Mutational analysis of a nanobody interface on ribosomal protein S24e

The target was the 30S ribosomal protein S24e, a component of the small ribosomal subunit, and the sequence used may represent a single domain of it. The binder was a nanobody of 126 residues. The site posed a mixed chemical problem. A target strand offered three consecutive isoleucines, Ile8, Ile9 and Ile10, but acidic residues lay on either side of them: Glu7 before, Glu12 and Glu13 after. Beside the strand, a helix contributed Phe44 and Phe49 together with the charged Glu47 and Lys48, and a loop near the N-terminus added Trp2, Glu4 and Met6. A binder therefore had to cover greasy surface while finding suitable partners for the charges around it. All structures and all binding outcomes discussed here were computed, not measured.

Target sequence: MWGEKMEIIIQEEKYNPFLKRKELKILAKHENEPTPSKEMIKNFLREKFGVDDSQIEIDFILSRVGLPESFIKAKIYDEKREVKKVEAQPTQSGEGAKQ

Starting nanobody sequence: DVQLVESGGGLVQAGGSLRVSCAASGRTSFINDMGWFRQAPGKEREFVAAIELIYGRTYYADSVKGRFTISRDSAKNTVYLQMNSLKPEDTAVYYCAADRAYRLDPSVKPEEYDYWGQGTQVTVSS

Modelled complex:
């Protein structure tokens, strides 16, 4: 009928006001497809919540043995975190370039 | 838990344009793929257009392809249907629908959509 389809369903969303983050439980149904990659889940979260990678943390992606289903636990922070990790050194070329 | 409210319907001359909107409220984190369906008097509800969340891929019924454009504003949980070159046969009640499951190819089947708006009337006169 249709080609292969992955379905992603948010099962639970809780907000932690002390850590300023959403905590998500996600079900992926992936009949005849491999377990979803971290990048696929990040793309889903970026688009759905209007955030970037600096706000997303994937705790795990766990496929169920014998079932075409995977559980994902993830966090979305209110504030950008990875600005310090990826572009934390605005002098990437300057700092690492010279002896 | 999720409410969808359409707006922007009305009366327009053939060849004209109209934009309808669908605003989602409530537990909007639980909805994903969104679409538009329409129902003319004496006809079954039919698929018009849909958009999936991740890549923004769009899907159109053949009868509207090239004339209608679906889009969304994720910051406002709002989906739009821009309808150009309208014809009298486009006259219908337009319904917004939302699917709890995200699918790379949004469904064209109304029974696979979990949430529905109350509809907005679009009338195209000759």

Residues are numbered sequentially along each chain, not by an antibody numbering scheme. In the starting model, CDR1 of the nanobody lay near target residues Glu13, Lys48 and Phe49, with Phe30 against Ile10. Ile54 in CDR2 met Phe44 and Glu47. In CDR3, Ala101 sat on Ile9, Tyr102 paired backbone to backbone with Ile8, and Arg103 formed a salt bridge with Glu7.

The first step combined four mutations: D33E in CDR1 and R100E, D105E and E112D in CDR3. Of the original residues, only Arg100 came near the target, touching Ile8, Ile9 and Ile10 lightly; the other three had no lasting contact. Against the target, the quadruple variant was predicted to perform far worse than the best design so far, which was still the starting one. No interface could be modelled with confidence. R100E reversed a charge close to a glutamate-rich strand, which may have contributed, but the four mutations were not separated.

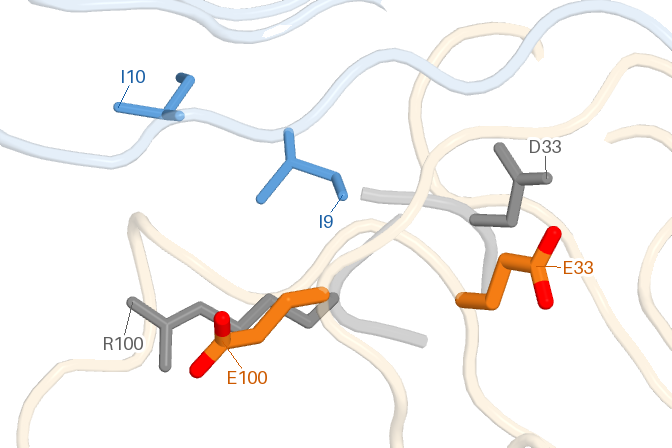
Close-up of R100E and D33E, with the old side chains in gray, the new ones in orange and target residues Ile9 and Ile10 in blue. Dashes in these pictures mark polar contacts in a single prediction; some don't hold up in repeat predictions, and the text doesn't count them.

The next step was a single mutation in CDR3, Y102T. Tyr102 packed against Ile8 and Phe44 of the target, and its backbone paired with that of Ile8. For mutant Y102T, predicted target binding was greatly diminished, and the model no longer gave a reliable interface. Threonine is small and has no aromatic ring, so it probably could not fill the space between the isoleucine and the phenylalanine.

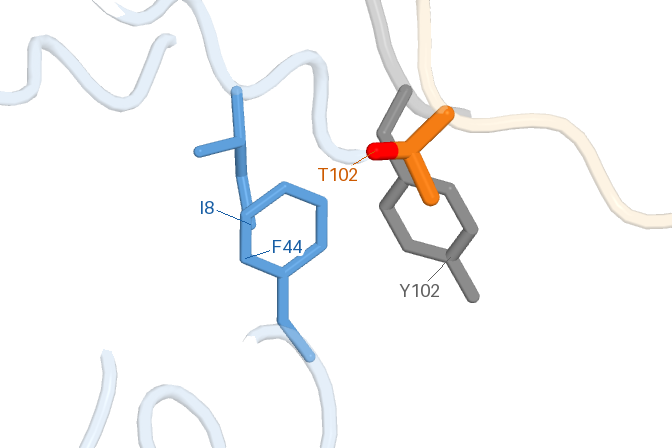
Close-up of Y102T beside target residues Ile8 and Phe44.

S107P followed, also in CDR3. Ser107 had no lasting contact with the target. The S107P variant's predicted affinity for the target was maintained, neither better nor worse to any meaningful degree, and the starting design was kept. Pro107 made no lasting contact either, which fits a position that faces away from the chemistry of the site.

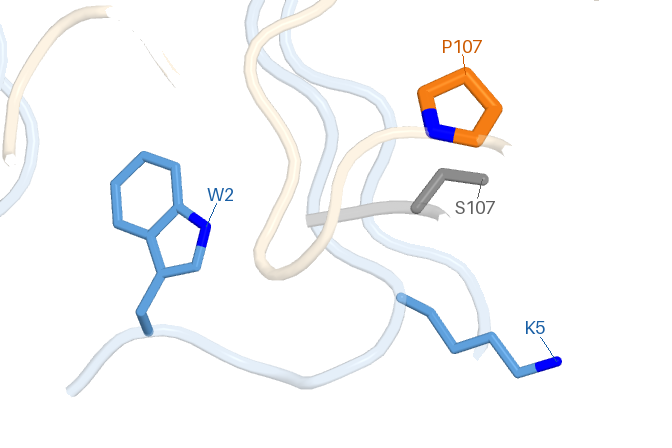
Close-up of S107P, with target residues Trp2 and Lys5 drawn.

Two CDR3 mutations were then made together, R100M and K109R. Arg100 lay lightly against the three isoleucines, while Lys109 had no steady contact. The way I see it, this pair was a heavy predicted loss for binding, again without a trustworthy interface. Methionine is greasy enough for isoleucines but lacks the positive charge of arginine, and that charge may have mattered near the surrounding glutamates. K109R preserved its charge, although its share of the loss was not isolated.

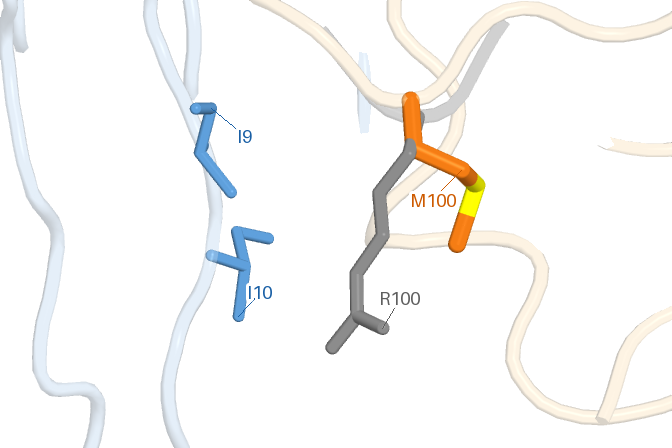
Close-up of R100M, laid onto the pose of the earlier design, with target residues Ile9 and Ile10.

The following step paired S29G in CDR1 with Y55F in CDR2. Ser29 was well connected: it hydrogen-bonded to Glu13, its backbone hydrogen-bonded to Lys48, and it packed against Phe49. Tyr55 only grazed Asn43. Predicted binding to the target under S29G and Y55F was badly impaired, and no dependable interface was modelled. Both mutations remove a hydroxyl group, and glycine has no side chain with which to reach Glu13, so lost polar contact is a plausible cause. Which mutation did more harm cannot be told.

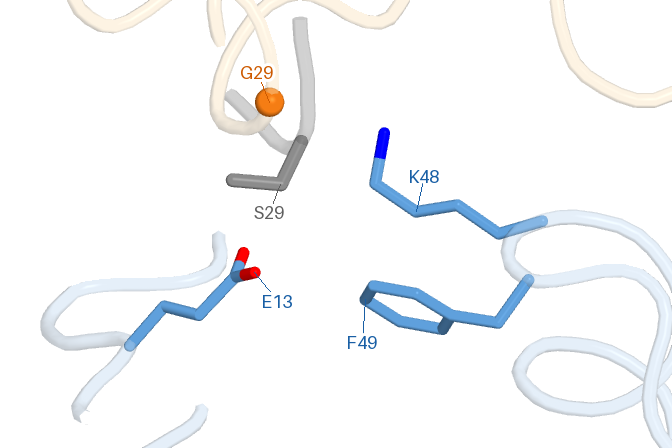
Close-up of S29G, with target residues Glu13, Lys48 and Phe49.

L104I changed one greasy CDR3 side chain into its isomer. Leu104 made only marginal contact with Met6 of the target. Against the target, the L104I variant was predicted to perform better than the best design so far, and Ile104 was carried forward. The new residue touched Met6 just as lightly as the old one, so the contacts do not explain the gain.

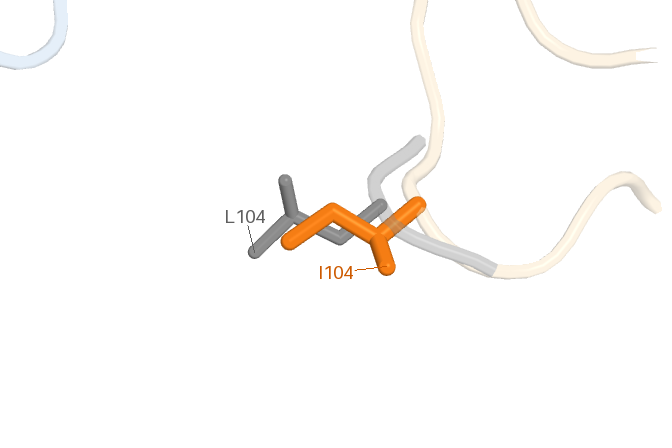
Close-up of L104I, where no target residue is close enough to be drawn.

On this new background, R100T and D105S were introduced together in CDR3. The side chain of Arg100 now hydrogen-bonded to the backbone of Ile10, and the backbone of Asp105 hydrogen-bonded to Lys5. For mutant R100T with D105S, predicted target binding was greatly diminished, and the interface could not be placed with confidence. Threonine is much shorter than arginine and uncharged, so it probably could not replace the contact with Ile10, though the contribution of D105S remains open.

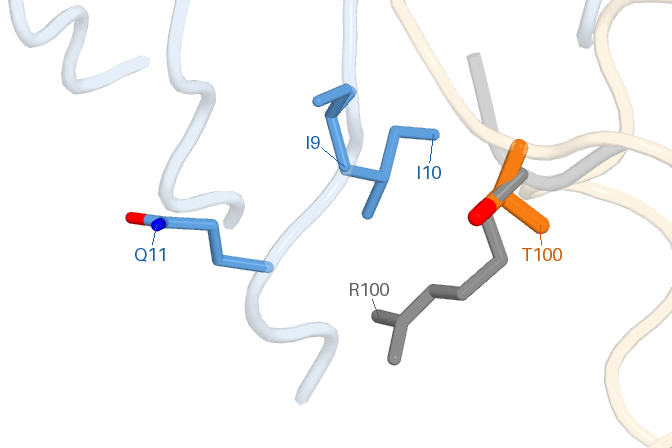
Close-up of R100T, laid onto the pose of the earlier design, with target residues Ile9, Ile10 and Gln11.

The next step joined Y55L in CDR2 to I104L, which restored the original leucine in CDR3. Tyr55 had been brushing Asn43, and Ile104 had been brushing Met6. The predicted affinity of this variant for the target decreased, though less severely than in the heavy losses above. Leu55 shifted to a slight contact with Glu47, and Leu104 packed against Glu4. Elsewhere, Ile54 gained contact with Lys48 and Tyr102 with Trp2, while Leu53 lost its contact with Lys48. Greasy leucine against a charged glutamate is a poor match, which may be part of the answer.

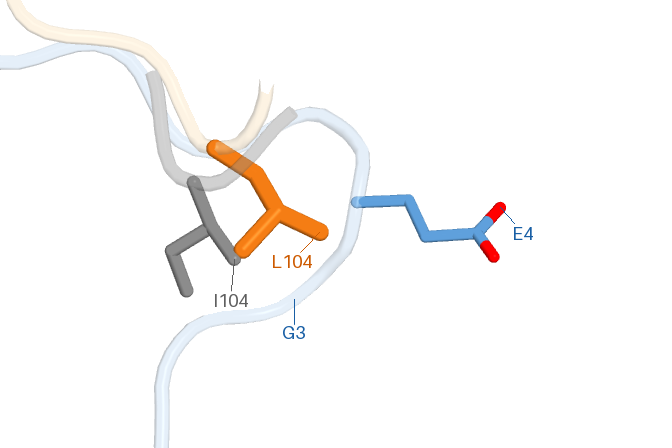
Close-up of I104L, with target residues Gly3 and Glu4.

Two CDR1 mutations came next, R27N and N32Y. The side chain of Arg27 hydrogen-bonded to the backbone of Glu13, while Asn32 packed against Phe44 and hydrogen-bonded to Lys48. The way I see it, R27N with N32Y was a severe predicted loss for binding, with no reliable interface. Asparagine is shorter than arginine and tyrosine far bulkier than asparagine, so either change of size could have disturbed this region.

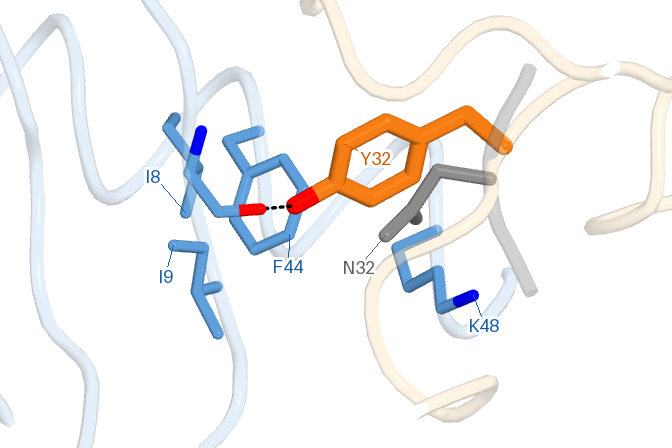
Close-up of N32Y, with target residues Ile8, Ile9, Phe44 and Lys48.

S29Y was then tested alone. As before, Ser29 hydrogen-bonded to Glu13, bonded through its backbone to Lys48 and packed against Phe49. Predicted binding to the target under S29Y was severely impaired. Here the interface was still modelled: Tyr29 packed on Glu13 and Phe49 and kept the backbone bond to Lys48, but the hydrogen bond to Glu13 was gone. Asn32 and Ile54 gained packing on Lys48 and Tyr55 on Glu47, whereas Leu53 lost Lys48. More contacts did not mean better predicted binding, and the missing polar link to Glu13 is the likeliest reason.

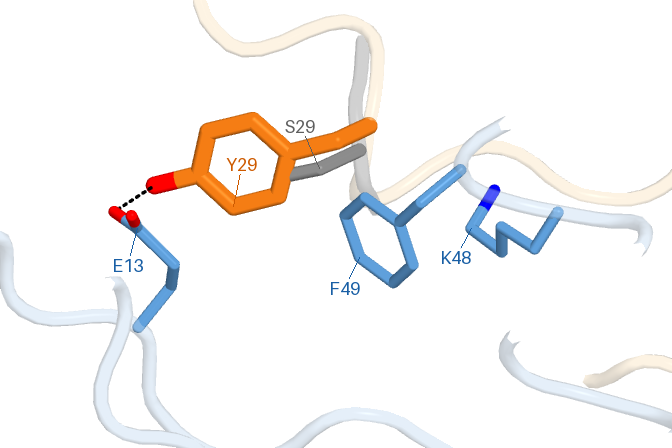
Close-up of S29Y, with target residues Glu13, Lys48 and Phe49.

F30Y in CDR1 was combined with R100H in CDR3. Phe30 packed against Ile10, and the side chain of Arg100 hydrogen-bonded to the backbone of the same target residue. Against the target, this variant was predicted to perform far worse than the best design so far, and no convincing interface emerged. Histidine is shorter than arginine and usually carries little charge, while F30Y put a polar hydroxyl on a greasy contact residue; the step does not separate the two.

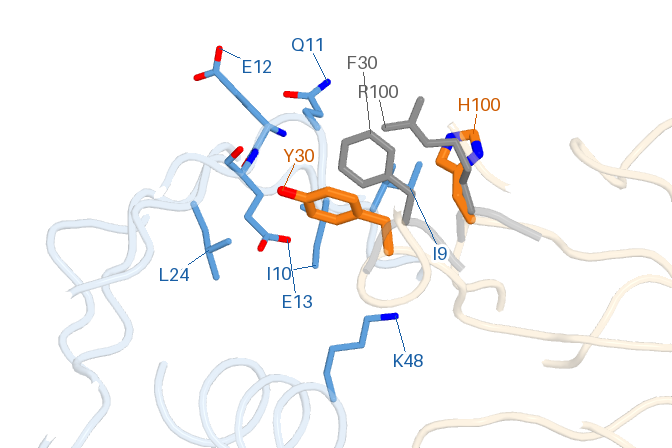
Close-up of R100H and F30Y, laid onto the pose of the earlier design, with target residues Ile9, Ile10, Gln11, Glu12, Glu13, Leu24 and Lys48.

D33E returned in the next step, this time with Y102F. Asp33 had no lasting contact, and Tyr102 packed on Ile8 and Phe44 while pairing through its backbone with Ile8. For mutant D33E with Y102F, predicted target binding was enhanced, and both mutations were carried forward. Phe102 kept its earlier contacts and added Trp2. Tyr55 gained a hydrogen bond to Trp2 and packing on Glu47, and Ile54 gained Lys48; Ser29 lost its packing on Phe49, and Leu53 lost Lys48. Losing a hydroxyl probably suited the greasy, aromatic surroundings of position 102, although D33E was not tested apart from it.

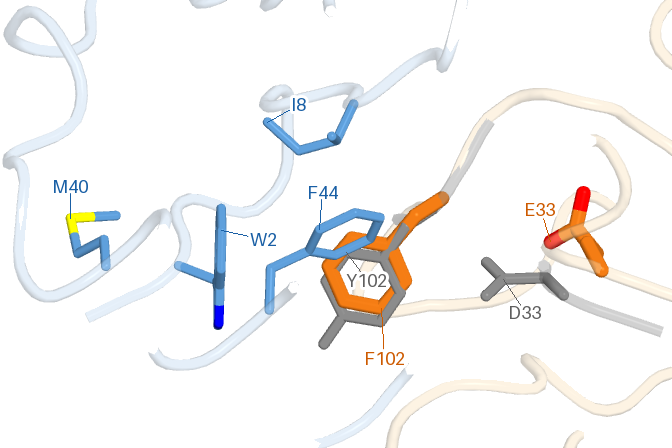
Close-up of Y102F and D33E, with target residues Trp2, Ile8, Met40 and Phe44.

N32Q in CDR1 was paired with E112D in CDR3. Asn32 packed on Phe44 and Lys48 and hydrogen-bonded to Lys48; Glu112 had no steady contact. The predicted affinity of this variant for the target was maintained, so the best design so far stayed as it was. Gln32 kept the hydrogen bond but lost the packing, while the side chain of the nanobody's Lys76 gained a hydrogen bond to the backbone of Glu47. These changes may have offset each other.

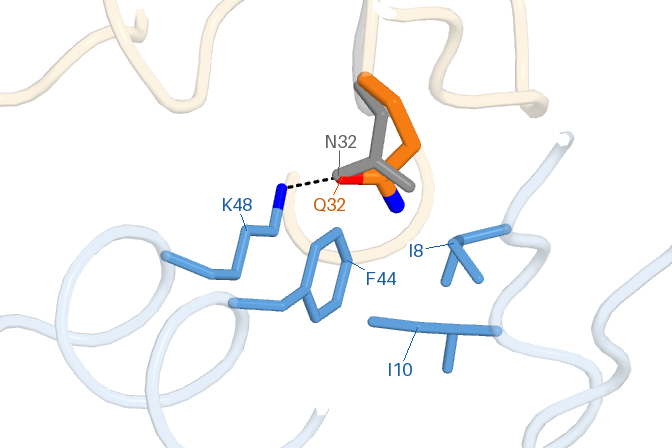
Close-up of N32Q, with target residues Ile8, Ile10, Phe44 and Lys48.

D105I, a single CDR3 mutation, exchanged an acid for a greasy side chain. Asp105 sat close to Glu4 of the target, an unfavorable pairing of like charges. The way I see it, D105I was a predicted non-event for binding, and it was not adopted. Ile105 packed against Glu4. The repulsion was removed, but a greasy side chain gains little from a charged neighbor, which may be why nothing was won.

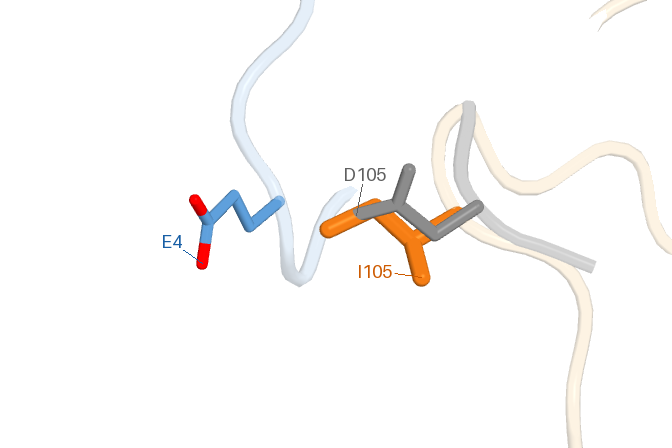
Close-up of D105I, with target residue Glu4.

Four mutations were then combined: N32Q in CDR1, E52N in CDR2, and D99S and P110R in CDR3. Asn32 made the contacts with Phe44 and Lys48 already described, and the other three residues had no lasting contact. Predicted binding to the target under this combination was improved, and all four mutations were carried forward. Gln32 hydrogen-bonded to Lys48 and packed on it, while the other new residues still touched nothing steadily. Together the mutations removed two negative charges and added a positive one, which may suit a target site rich in glutamates, but no single mutation can be credited.

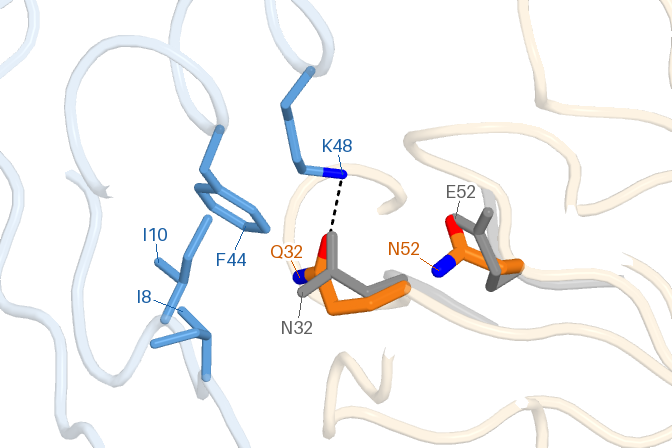
Close-up of N32Q and E52N, with target residues Ile8, Ile10, Phe44 and Lys48.

The next step reversed two earlier changes, Q32N and F102Y. Gln32 was bonded to and packed on Lys48, and Phe102 packed on Trp2, Ile8 and Phe44. Against the target, the double variant was predicted to perform far worse than the best design so far. Asn32 kept its bond to Lys48 and regained Phe44, but Tyr102 lost Trp2, and Tyr55 lost its hydrogen bonds to Trp2 and Asn43 and its packing on Asn43. The returning hydroxyl probably fitted poorly beside Trp2, though the two reversals were made together.

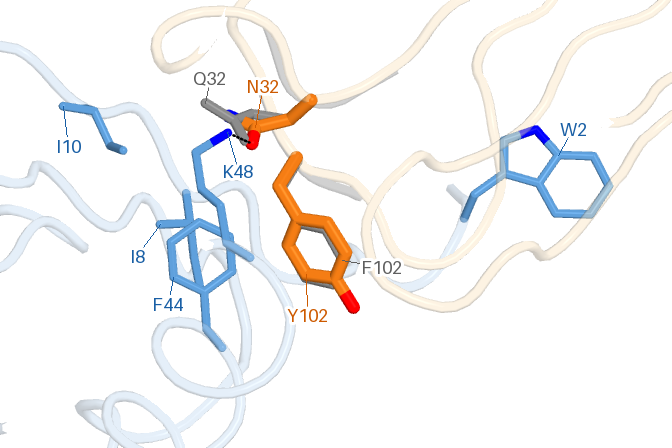
Close-up of F102Y and Q32N, with target residues Trp2, Ile8, Ile10, Phe44 and Lys48.

Q32F and I104F placed two phenylalanines in the loops. Gln32 held Lys48 as before, and Ile104 now packed on Trp2. For mutant Q32F with I104F, predicted target binding was greatly diminished. Phe32 packed on Ile10, Phe44 and Lys48 but could not hydrogen-bond to Lys48, and Phe104 had no lasting contact. The loss of a polar partner for the lysine is one likely reason; the loss of the Trp2 contact may be another.

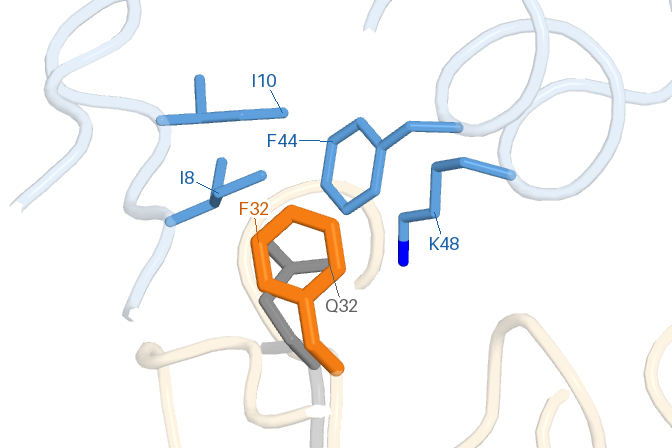
Close-up of Q32F, with target residues Ile8, Ile10, Phe44 and Lys48.

The best design overall was therefore the one reached with N32Q, E52N, D99S and P110R, which also carried L104I, D33E and Y102F. It was predicted to bind far better than the starting nanobody, and its interface was modelled with confidence.

Final nanobody sequence: DVQLVESGGGLVQAGGSLRVSCAASGRTSFIQEMGWFRQAPGKEREFVAAINLIYGRTYYADSVKGRFTISRDSAKNTVYLQMNSLKPEDTAVYYCAASRAFRIDPSVKREEYDYWGQGTQVTVSS

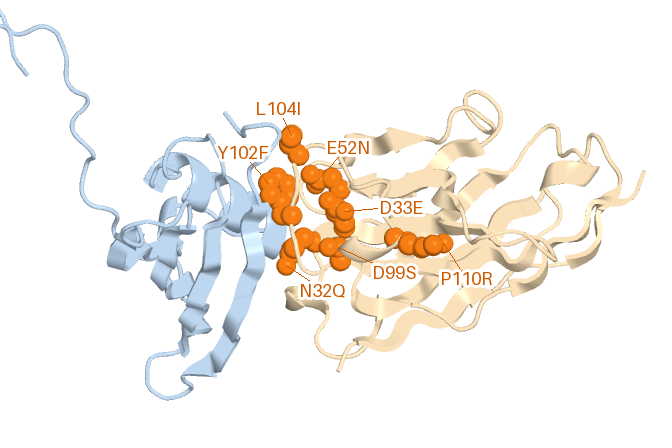
The whole final complex, with the target in pale blue, the binder in pale orange and the side chains that differ from the start shown as orange spheres.

Taken together, the predictions favored a binder that kept greasy and polar contacts each in their place. Position 102 carried much of the interface and favored a flat aromatic side chain against Trp2, Ile8 and Phe44: threonine alone was very costly, and phenylalanine appeared preferable to tyrosine, although both comparisons of those two included a second mutation. Position 104 favored isoleucine over leucine, and phenylalanine fared badly there in company with Q32F. Position 29 favored a small side chain able to hydrogen-bond to Glu13; tyrosine failed alone and glycine failed alongside Y55F. Position 100 favored arginine, since glutamate, methionine, threonine and histidine all coincided with large losses, each with at least one other mutation present. Position 32 favored a modest polar side chain that can bond to Lys48, with glutamine in the best design and both aromatic replacements in failed combinations. Tyr55, Phe30 and Arg27 are best left alone until tested singly. Arg103, whose salt bridge with Glu7 was present at the start and at the end, was never varied and is sensibly kept. What to avoid, on this evidence, is extra bulk at positions 29 and 32, loss of the arginine at position 100, and added negative charge near the target's glutamates, a caution that rests more on general chemistry than on any isolated mutation.